Side-chain substitutions in a minibinder designed against L-fucose mutarotase

The target is L-fucose mutarotase from Acidobacteriota, an enzyme that interconverts the anomers of fucose. The sequence used may be one domain of it.

Target sequence: MKKSAPKKSRVSKKNKRYCLTLDLKNDPKLIAEYKKYHEKIWPEITRSITGSGIVDLEIYLLGTRMFMIMEVNGKFSFEAKSKADESNPKVQEWEQLMWKFQQPLPQAKPGQKWMLMDRIFKLES

The binder is a helical protein of 92 residues.

Starting sequence: QLEKAEKTYEEVVEAMQQLKQNPPSPEEAAKVLEPLYDTLSAGLKEIKKIRKELEKSGGDEDEETKVEYLLWNFFTAMNMIKRWIKRLRKQQ

The site on the target comprises a strand bearing Lys16, Tyr18 and Leu20, a helix running through Phe78 to Glu86, and a loop from Lys109 to Arg119. The binder's third helix supplies most of the starting contacts, while its first meets the loop and its second faces target Glu79. All structures and effects described here are predicted, and none is measured. Each step alters the template, the best design so far, and substitutions are carried forward only when predicted binding improves.

The first step combines Asn79His and Lys82Ala in the third helix. Asn79 hydrogen-bonds to target Ser82 and rests against Glu86, while Lys82 has no stable partner. Predicted binding is essentially unchanged. Histidine keeps the Glu86 contact without the hydrogen bond, which suggests that this bond is dispensable.

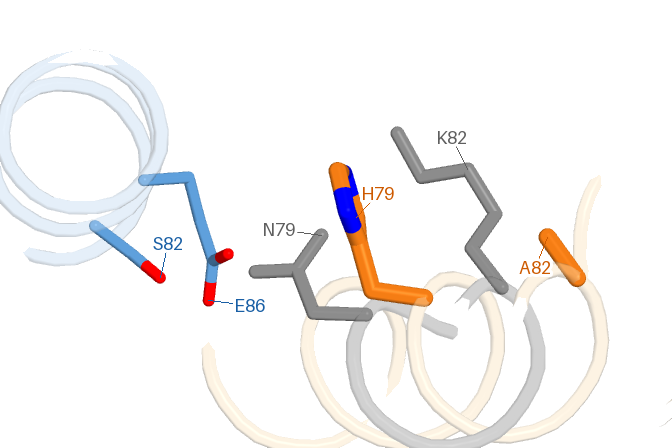
Asn79His and Lys82Ala near target Ser82 and Glu86, with old side chains gray, new ones orange and target residues blue. Here and below, any dashes link polar atoms that lie close in one sampled model; a bond that most other predictions lack is treated as absent in the text.

Tyr9Asp and Thr65Glu replace a first-helix hydrogen bond to target Gln112 and a third-helix contact with Tyr18. Predicted affinity is compromised. No reliable bound arrangement emerges. Both substitutions put a carboxylate where a neutral residue meets the target, which may be costly to desolvate, but their effects cannot be separated.

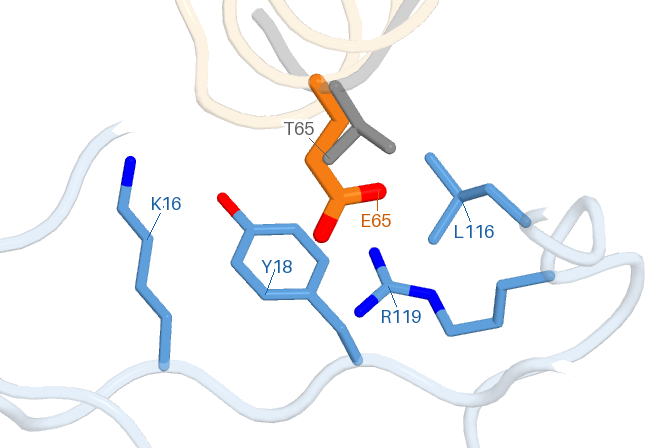
Thr65Glu with target Lys16, Tyr18, Leu116 and Arg119.

Lys48Tyr and Glu61Ile act on two salt bridges: Lys48, in the second helix, pairs with target Glu79 while lying near the like-charged Lys83, and Glu61, in the third, pairs with Arg119. The variant is predicted to be on par with the template. Tyrosine lies against Glu79 and hydrogen-bonds to it, and isoleucine touches target Lys16. These contacts and the relief of repulsion may offset the lost bridges.

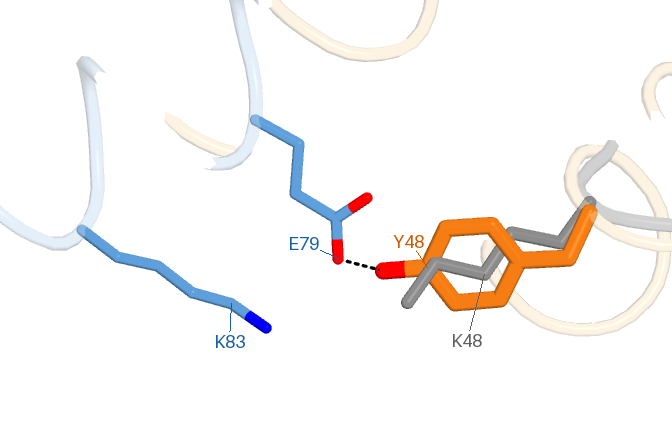
Lys48Tyr with target Glu79 and Lys83.

Trp72Tyr alters a third-helix residue that lies against target Leu20, Phe78 and Trp114. Modelled binding appears unchanged. Tyrosine contacts Phe78 and Leu116 and hydrogen-bonds to the Trp114 backbone, while binder Tyr69 gains contacts of its own. These may compensate for the smaller ring in this template.

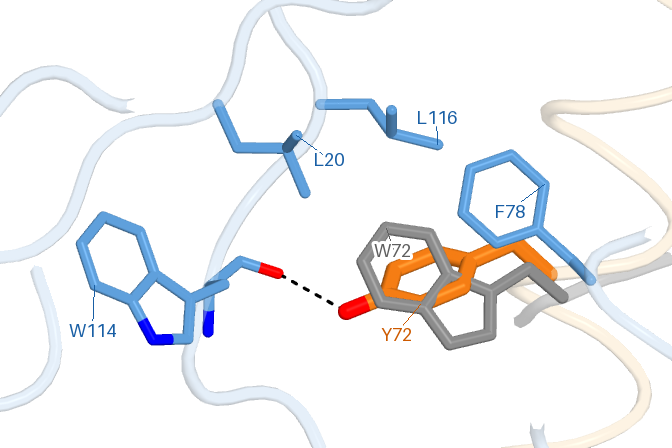
Trp72Tyr with target Leu20, Phe78, Trp114 and Leu116.

Tyr69Leu and Met80Ile change third-helix residues touching target Leu116 and Pro110, respectively. Predicted affinity is unaltered. Both contacts persist and isoleucine also reaches Gly111, although binder Trp72 loses target Trp114. Aliphatic side chains seem adequate for these nonpolar surfaces.

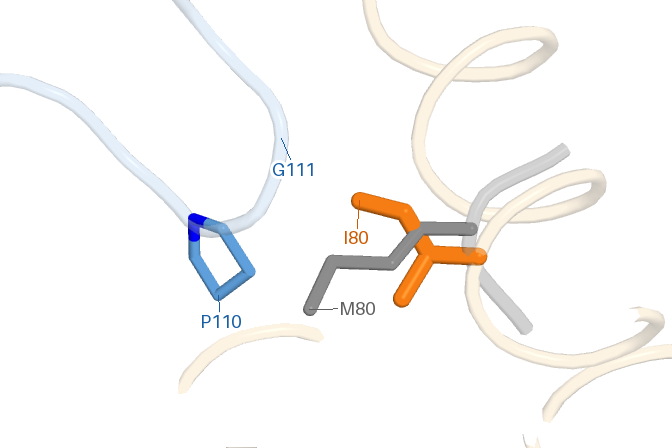
Met80Ile with target Pro110 and Gly111.

The next step pairs Lys31Arg with Glu68Asp. Lys31, in the second helix, has no lasting target contact, and Glu68, in the third, only grazes target Tyr18, Ser77 and Phe78. The variant is predicted to bind better and becomes the template. Asp68 hydrogen-bonds to Tyr18 and fits against both Tyr18 and Phe78, while Arg31 remains unengaged. The shorter acid plausibly positions its carboxylate better, although it is not tested alone.

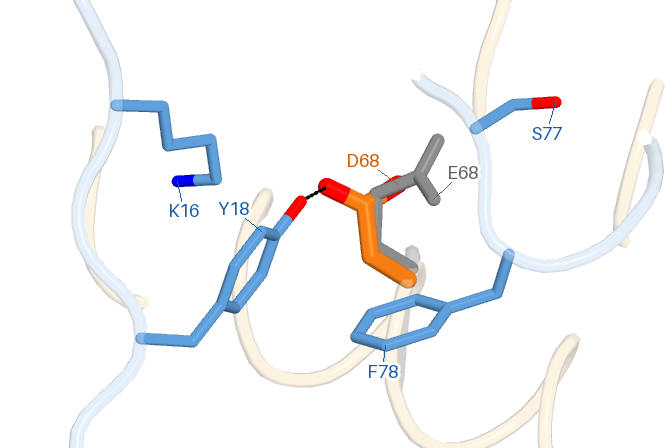
Glu68Asp with target Lys16, Tyr18, Ser77 and Phe78.

Asp68Lys and Tyr69Thr replace that aspartate and its neighbour, which covers target Met115 and Leu116. Modelled binding is reduced. Lysine moves onto Leu116, threonine scarcely reaches target Asp118, and the binder shifts, losing first-helix contacts with target Lys109, Pro110 and Gln112. A positive charge near target Lys16, a smaller residue at 69, or both may unseat the helix.

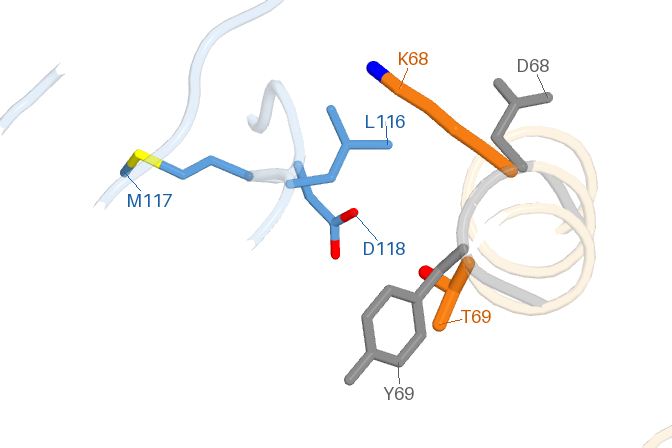
Asp68Lys and Tyr69Thr, the old binder overlaid on the new pose, with target Leu116, Met117 and Asp118.

Tyr9Pro and Asp68Asn alter the contacts of Tyr9 with target Lys109 and Gln112, and of Asp68 with Tyr18 and Phe78. Predicted affinity is severely compromised. The model finds no convincing placement. Proline probably disturbs the first helix, and asparagine removes a charge near target Lys16, so either could be responsible.

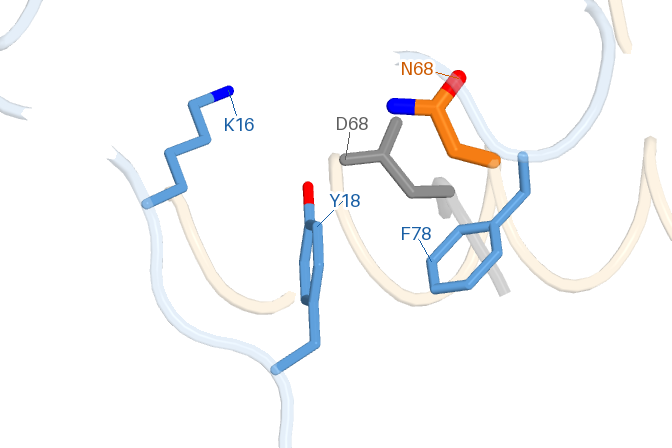
Asp68Asn with target Lys16, Tyr18 and Phe78.

Glu61Ala and Arg83Glu change third-helix residues that form salt bridges with target Arg119 and Glu86, respectively. The variant is predicted to be a poorer binder than the template. Both bridges disappear, and alanine only brushes target Lys16. Because Glu61 was replaced earlier without net cost, the charge reversal near Glu86 is suspect, though alanine also offers less packing than isoleucine did.

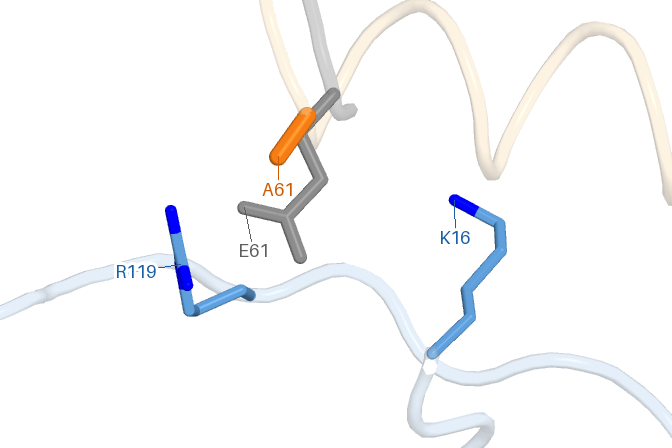
Glu61Ala with target Lys16 and Arg119.

Glu55Asp shortens a second-helix residue without a steady partner, and Asp62Glu lengthens a third-helix residue paired with target Arg119. Modelled binding is reduced. Neither new acid engages the target, and binder Thr65 and Tyr69 lose contacts with target Tyr18, Leu116 and Met115. The bridge may depend on aspartate's length and help seat this end of the helix.

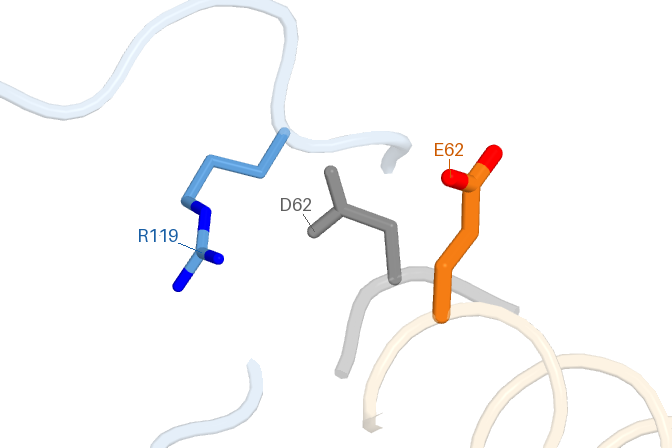
Asp62Glu with target Arg119.

Gln17Leu changes a first-helix residue resting on target Pro110. Predicted affinity is unaltered. Leucine makes the same contact, suggesting that the proline needs a hydrocarbon surface that either residue can supply.

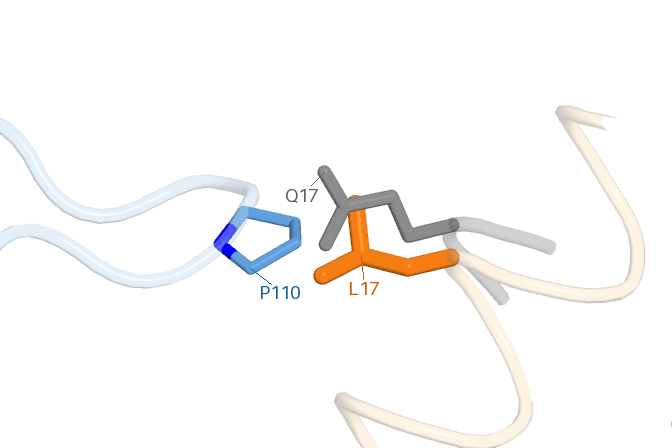
Gln17Leu with target Pro110.

Glu63Leu, at a third-helix position with no steady contact, accompanies a return to Trp72Tyr. In this template Trp72 touches target Leu20 and Phe78. The variant is predicted to bind more poorly. Leu63 finds no partner, and tyrosine keeps only Phe78, without the compensating contacts seen earlier. The cost may lie in that difference or in Glu63Leu.

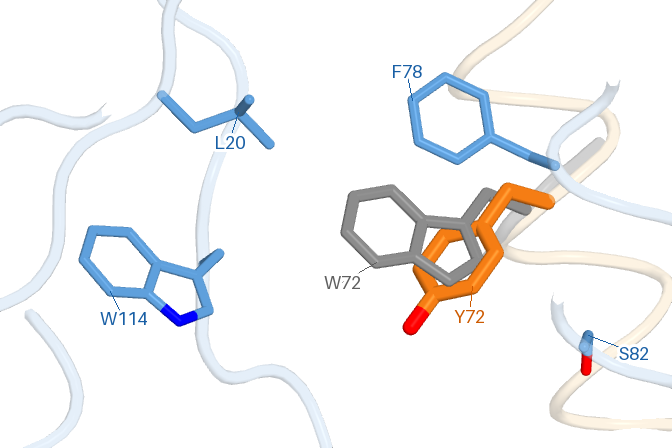
Trp72Tyr with target Leu20, Phe78, Ser82 and Trp114.

Thr65Ile replaces a residue that now hydrogen-bonds to target Lys16 and touches Tyr18 and Leu116. Predicted binding improves, and the substitution enters the template. Isoleucine packs against all three, and binder Asp68 gains a salt bridge to Lys16. The larger nonpolar side chain probably fills this patch better, and removing the hydroxyl may free the lysine to pair with aspartate.

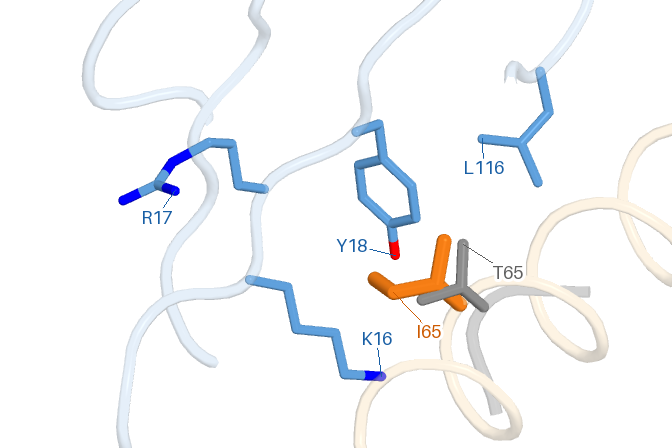
Thr65Ile with target Lys16, Arg17, Tyr18 and Leu116.

Glu14Asp alters a first-helix residue lacking a stable partner, and Phe75Leu a third-helix residue lying against target Glu79. Predicted affinity is improved, and both are retained. Asp14 forms a salt bridge with target Lys109, and Leu75 contacts Phe78 as well as Glu79. Binder Leu71 also reaches Glu79, whose salt bridge passes from binder Lys48 to Arg51. The added ion pair and a closer fit against the target helix may both contribute.

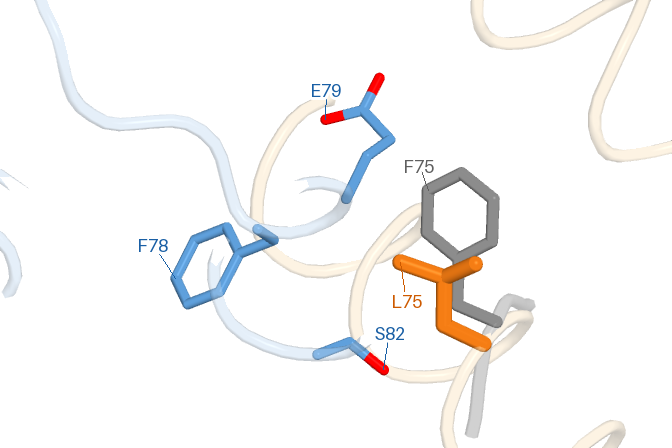
Phe75Leu with target Phe78, Glu79 and Ser82.

Asn22Ser changes a loop residue with no steady contact, while Glu55Lys reverses a charge that skims target Lys16. The variant is predicted to match the template. Ser22 stays unengaged, and Lys55 brings like charge near Lys16, perhaps balanced by a bridge from binder Glu64 to that lysine.

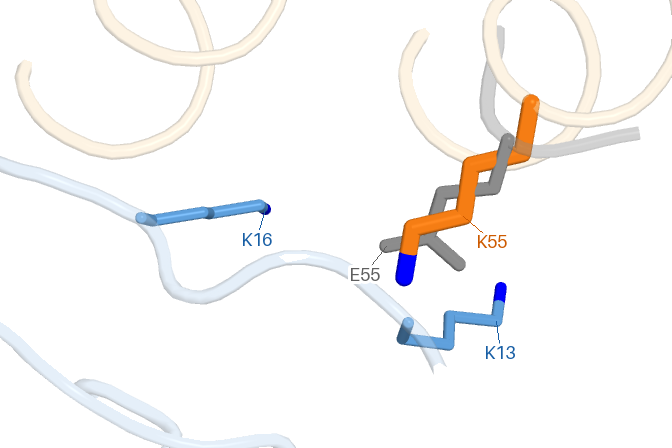
Glu55Lys with target Lys13 and Lys16.

Tyr9Phe and Lys20Glu both lie in the first helix. Tyr9 rests on target Lys109 and Gln112, hydrogen-bonding to the latter, and Lys20 has no regular partner. Modelled binding appears unchanged. Phenylalanine preserves the packing without the bond, and Glu20 hardly touches target Pro110. The ring therefore seems to matter more than its hydroxyl.

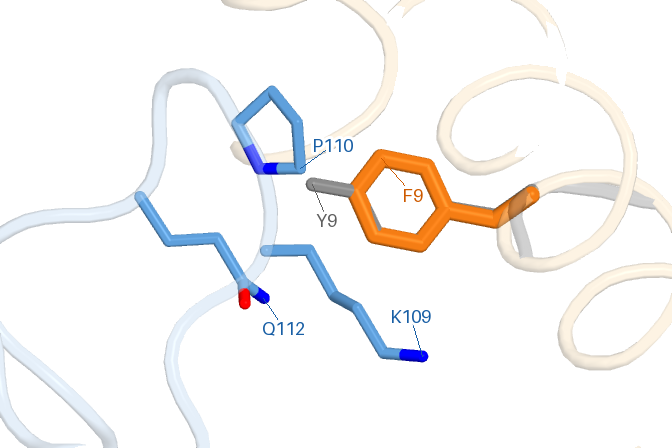
Tyr9Phe with target Lys109, Pro110 and Gln112.

Leu44Phe enlarges a second-helix residue that makes no sustained target contact. Predicted affinity is compromised. Phenylalanine reaches target Glu79, whose bridge reverts from binder Arg51 to Lys48. Arg51 ends up near the like-charged target Lys16, and binder Glu61 loses target Arg119. The added bulk seems to disturb more than it contributes.

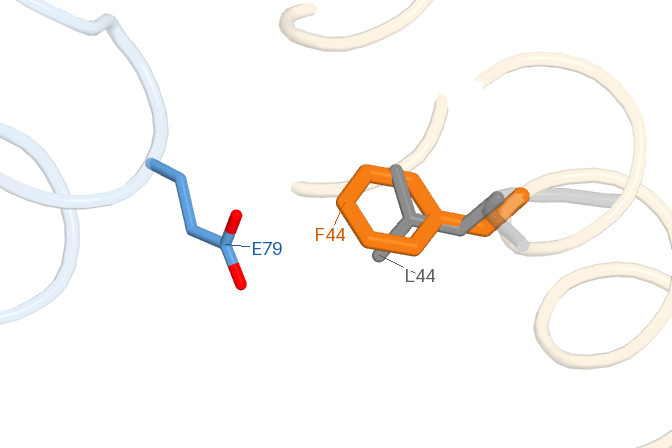
Leu44Phe with target Glu79.

Lys7Arg, in the first helix, and Gly59Glu, in a loop, involve residues without steady target contacts. The variant is predicted to be level with the template. Neither replacement finds a partner, and the loss of binder Glu61's bridge to target Arg119 may be offset by Glu64 pairing with target Lys16.

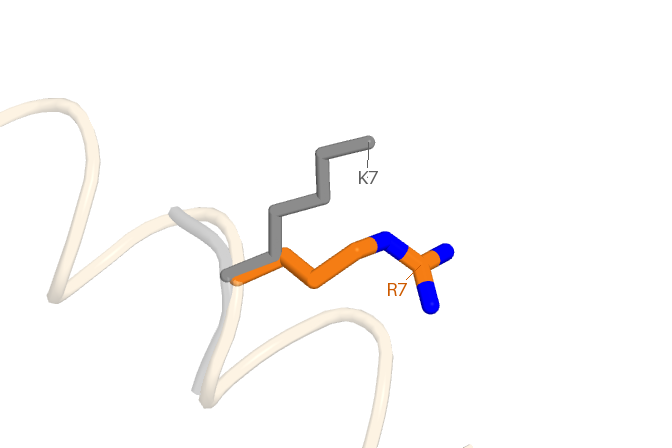
Lys7Arg, with no target residue near enough to be drawn.

Gln17Arg and Asp68Glu replace the glutamine on target Pro110 and the aspartate bonded to target Lys16 and Tyr18. Modelled binding is reduced. Arginine makes only marginal contact with Pro110. Glutamate still touches Tyr18 and Phe78 and bonds to the Phe78 backbone, but loses both of aspartate's polar interactions, and the Arg51 and Glu61 bridges also go. This fits a preference for the shorter acid, although arginine may share the cost.

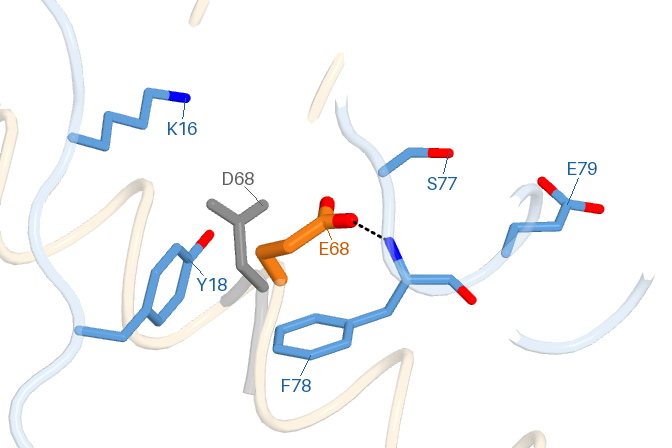
Asp68Glu with target Lys16, Tyr18, Ser77, Phe78 and Glu79.

The best design carries Glu14Asp, Lys31Arg, Thr65Ile, Glu68Asp and Phe75Leu. It is predicted to bind far better than the starting design, with a confidently modelled interface.

Final sequence: QLEKAEKTYEEVVDAMQQLKQNPPSPEEAARVLEPLYDTLSAGLKEIKKIRKELEKSGGDEDEEIKVDYLLWNFLTAMNMIKRWIKRLRKQQ

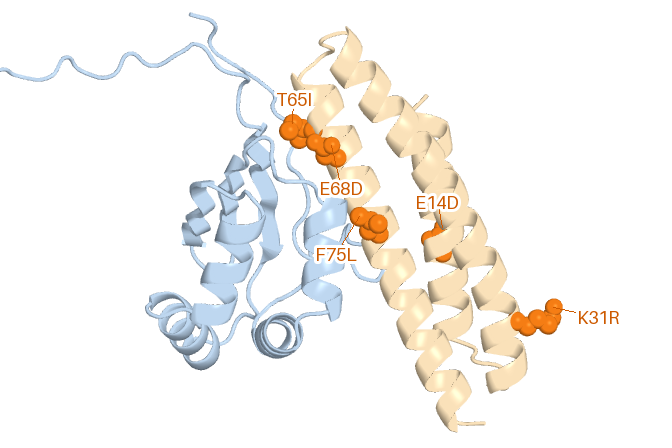
The final complex, with the target pale blue, the binder pale orange and side chains differing from the start as orange spheres.

The predictions favor a third helix that presents nonpolar side chains to target Tyr18, Leu20, Phe78 and Leu116: isoleucine at 65, tyrosine or leucine at 69, tryptophan at 72 and leucine at 75. Isoleucine has the clearest support, having been tested alone. Short acids appear to suit the surrounding basic residues, with binder Asp68 serving target Lys16 and Tyr18, Asp62 serving Arg119, and Asp14 serving Lys109. Binder Arg51 and Arg83 complement target Glu79 and Glu86. The target's Lys109 to Gln112 stretch appears best met by an aromatic ring at binder position 9 and uncharged packing at 17 and 80.

The predictions disfavor added bulk at 44. With less certainty, since the substitutions came in pairs, they also argue against aspartate or proline at 9, arginine at 17, glutamate at 62, 65 or 83, threonine at 69, and lengthening, neutralizing or reversing the acid at 68.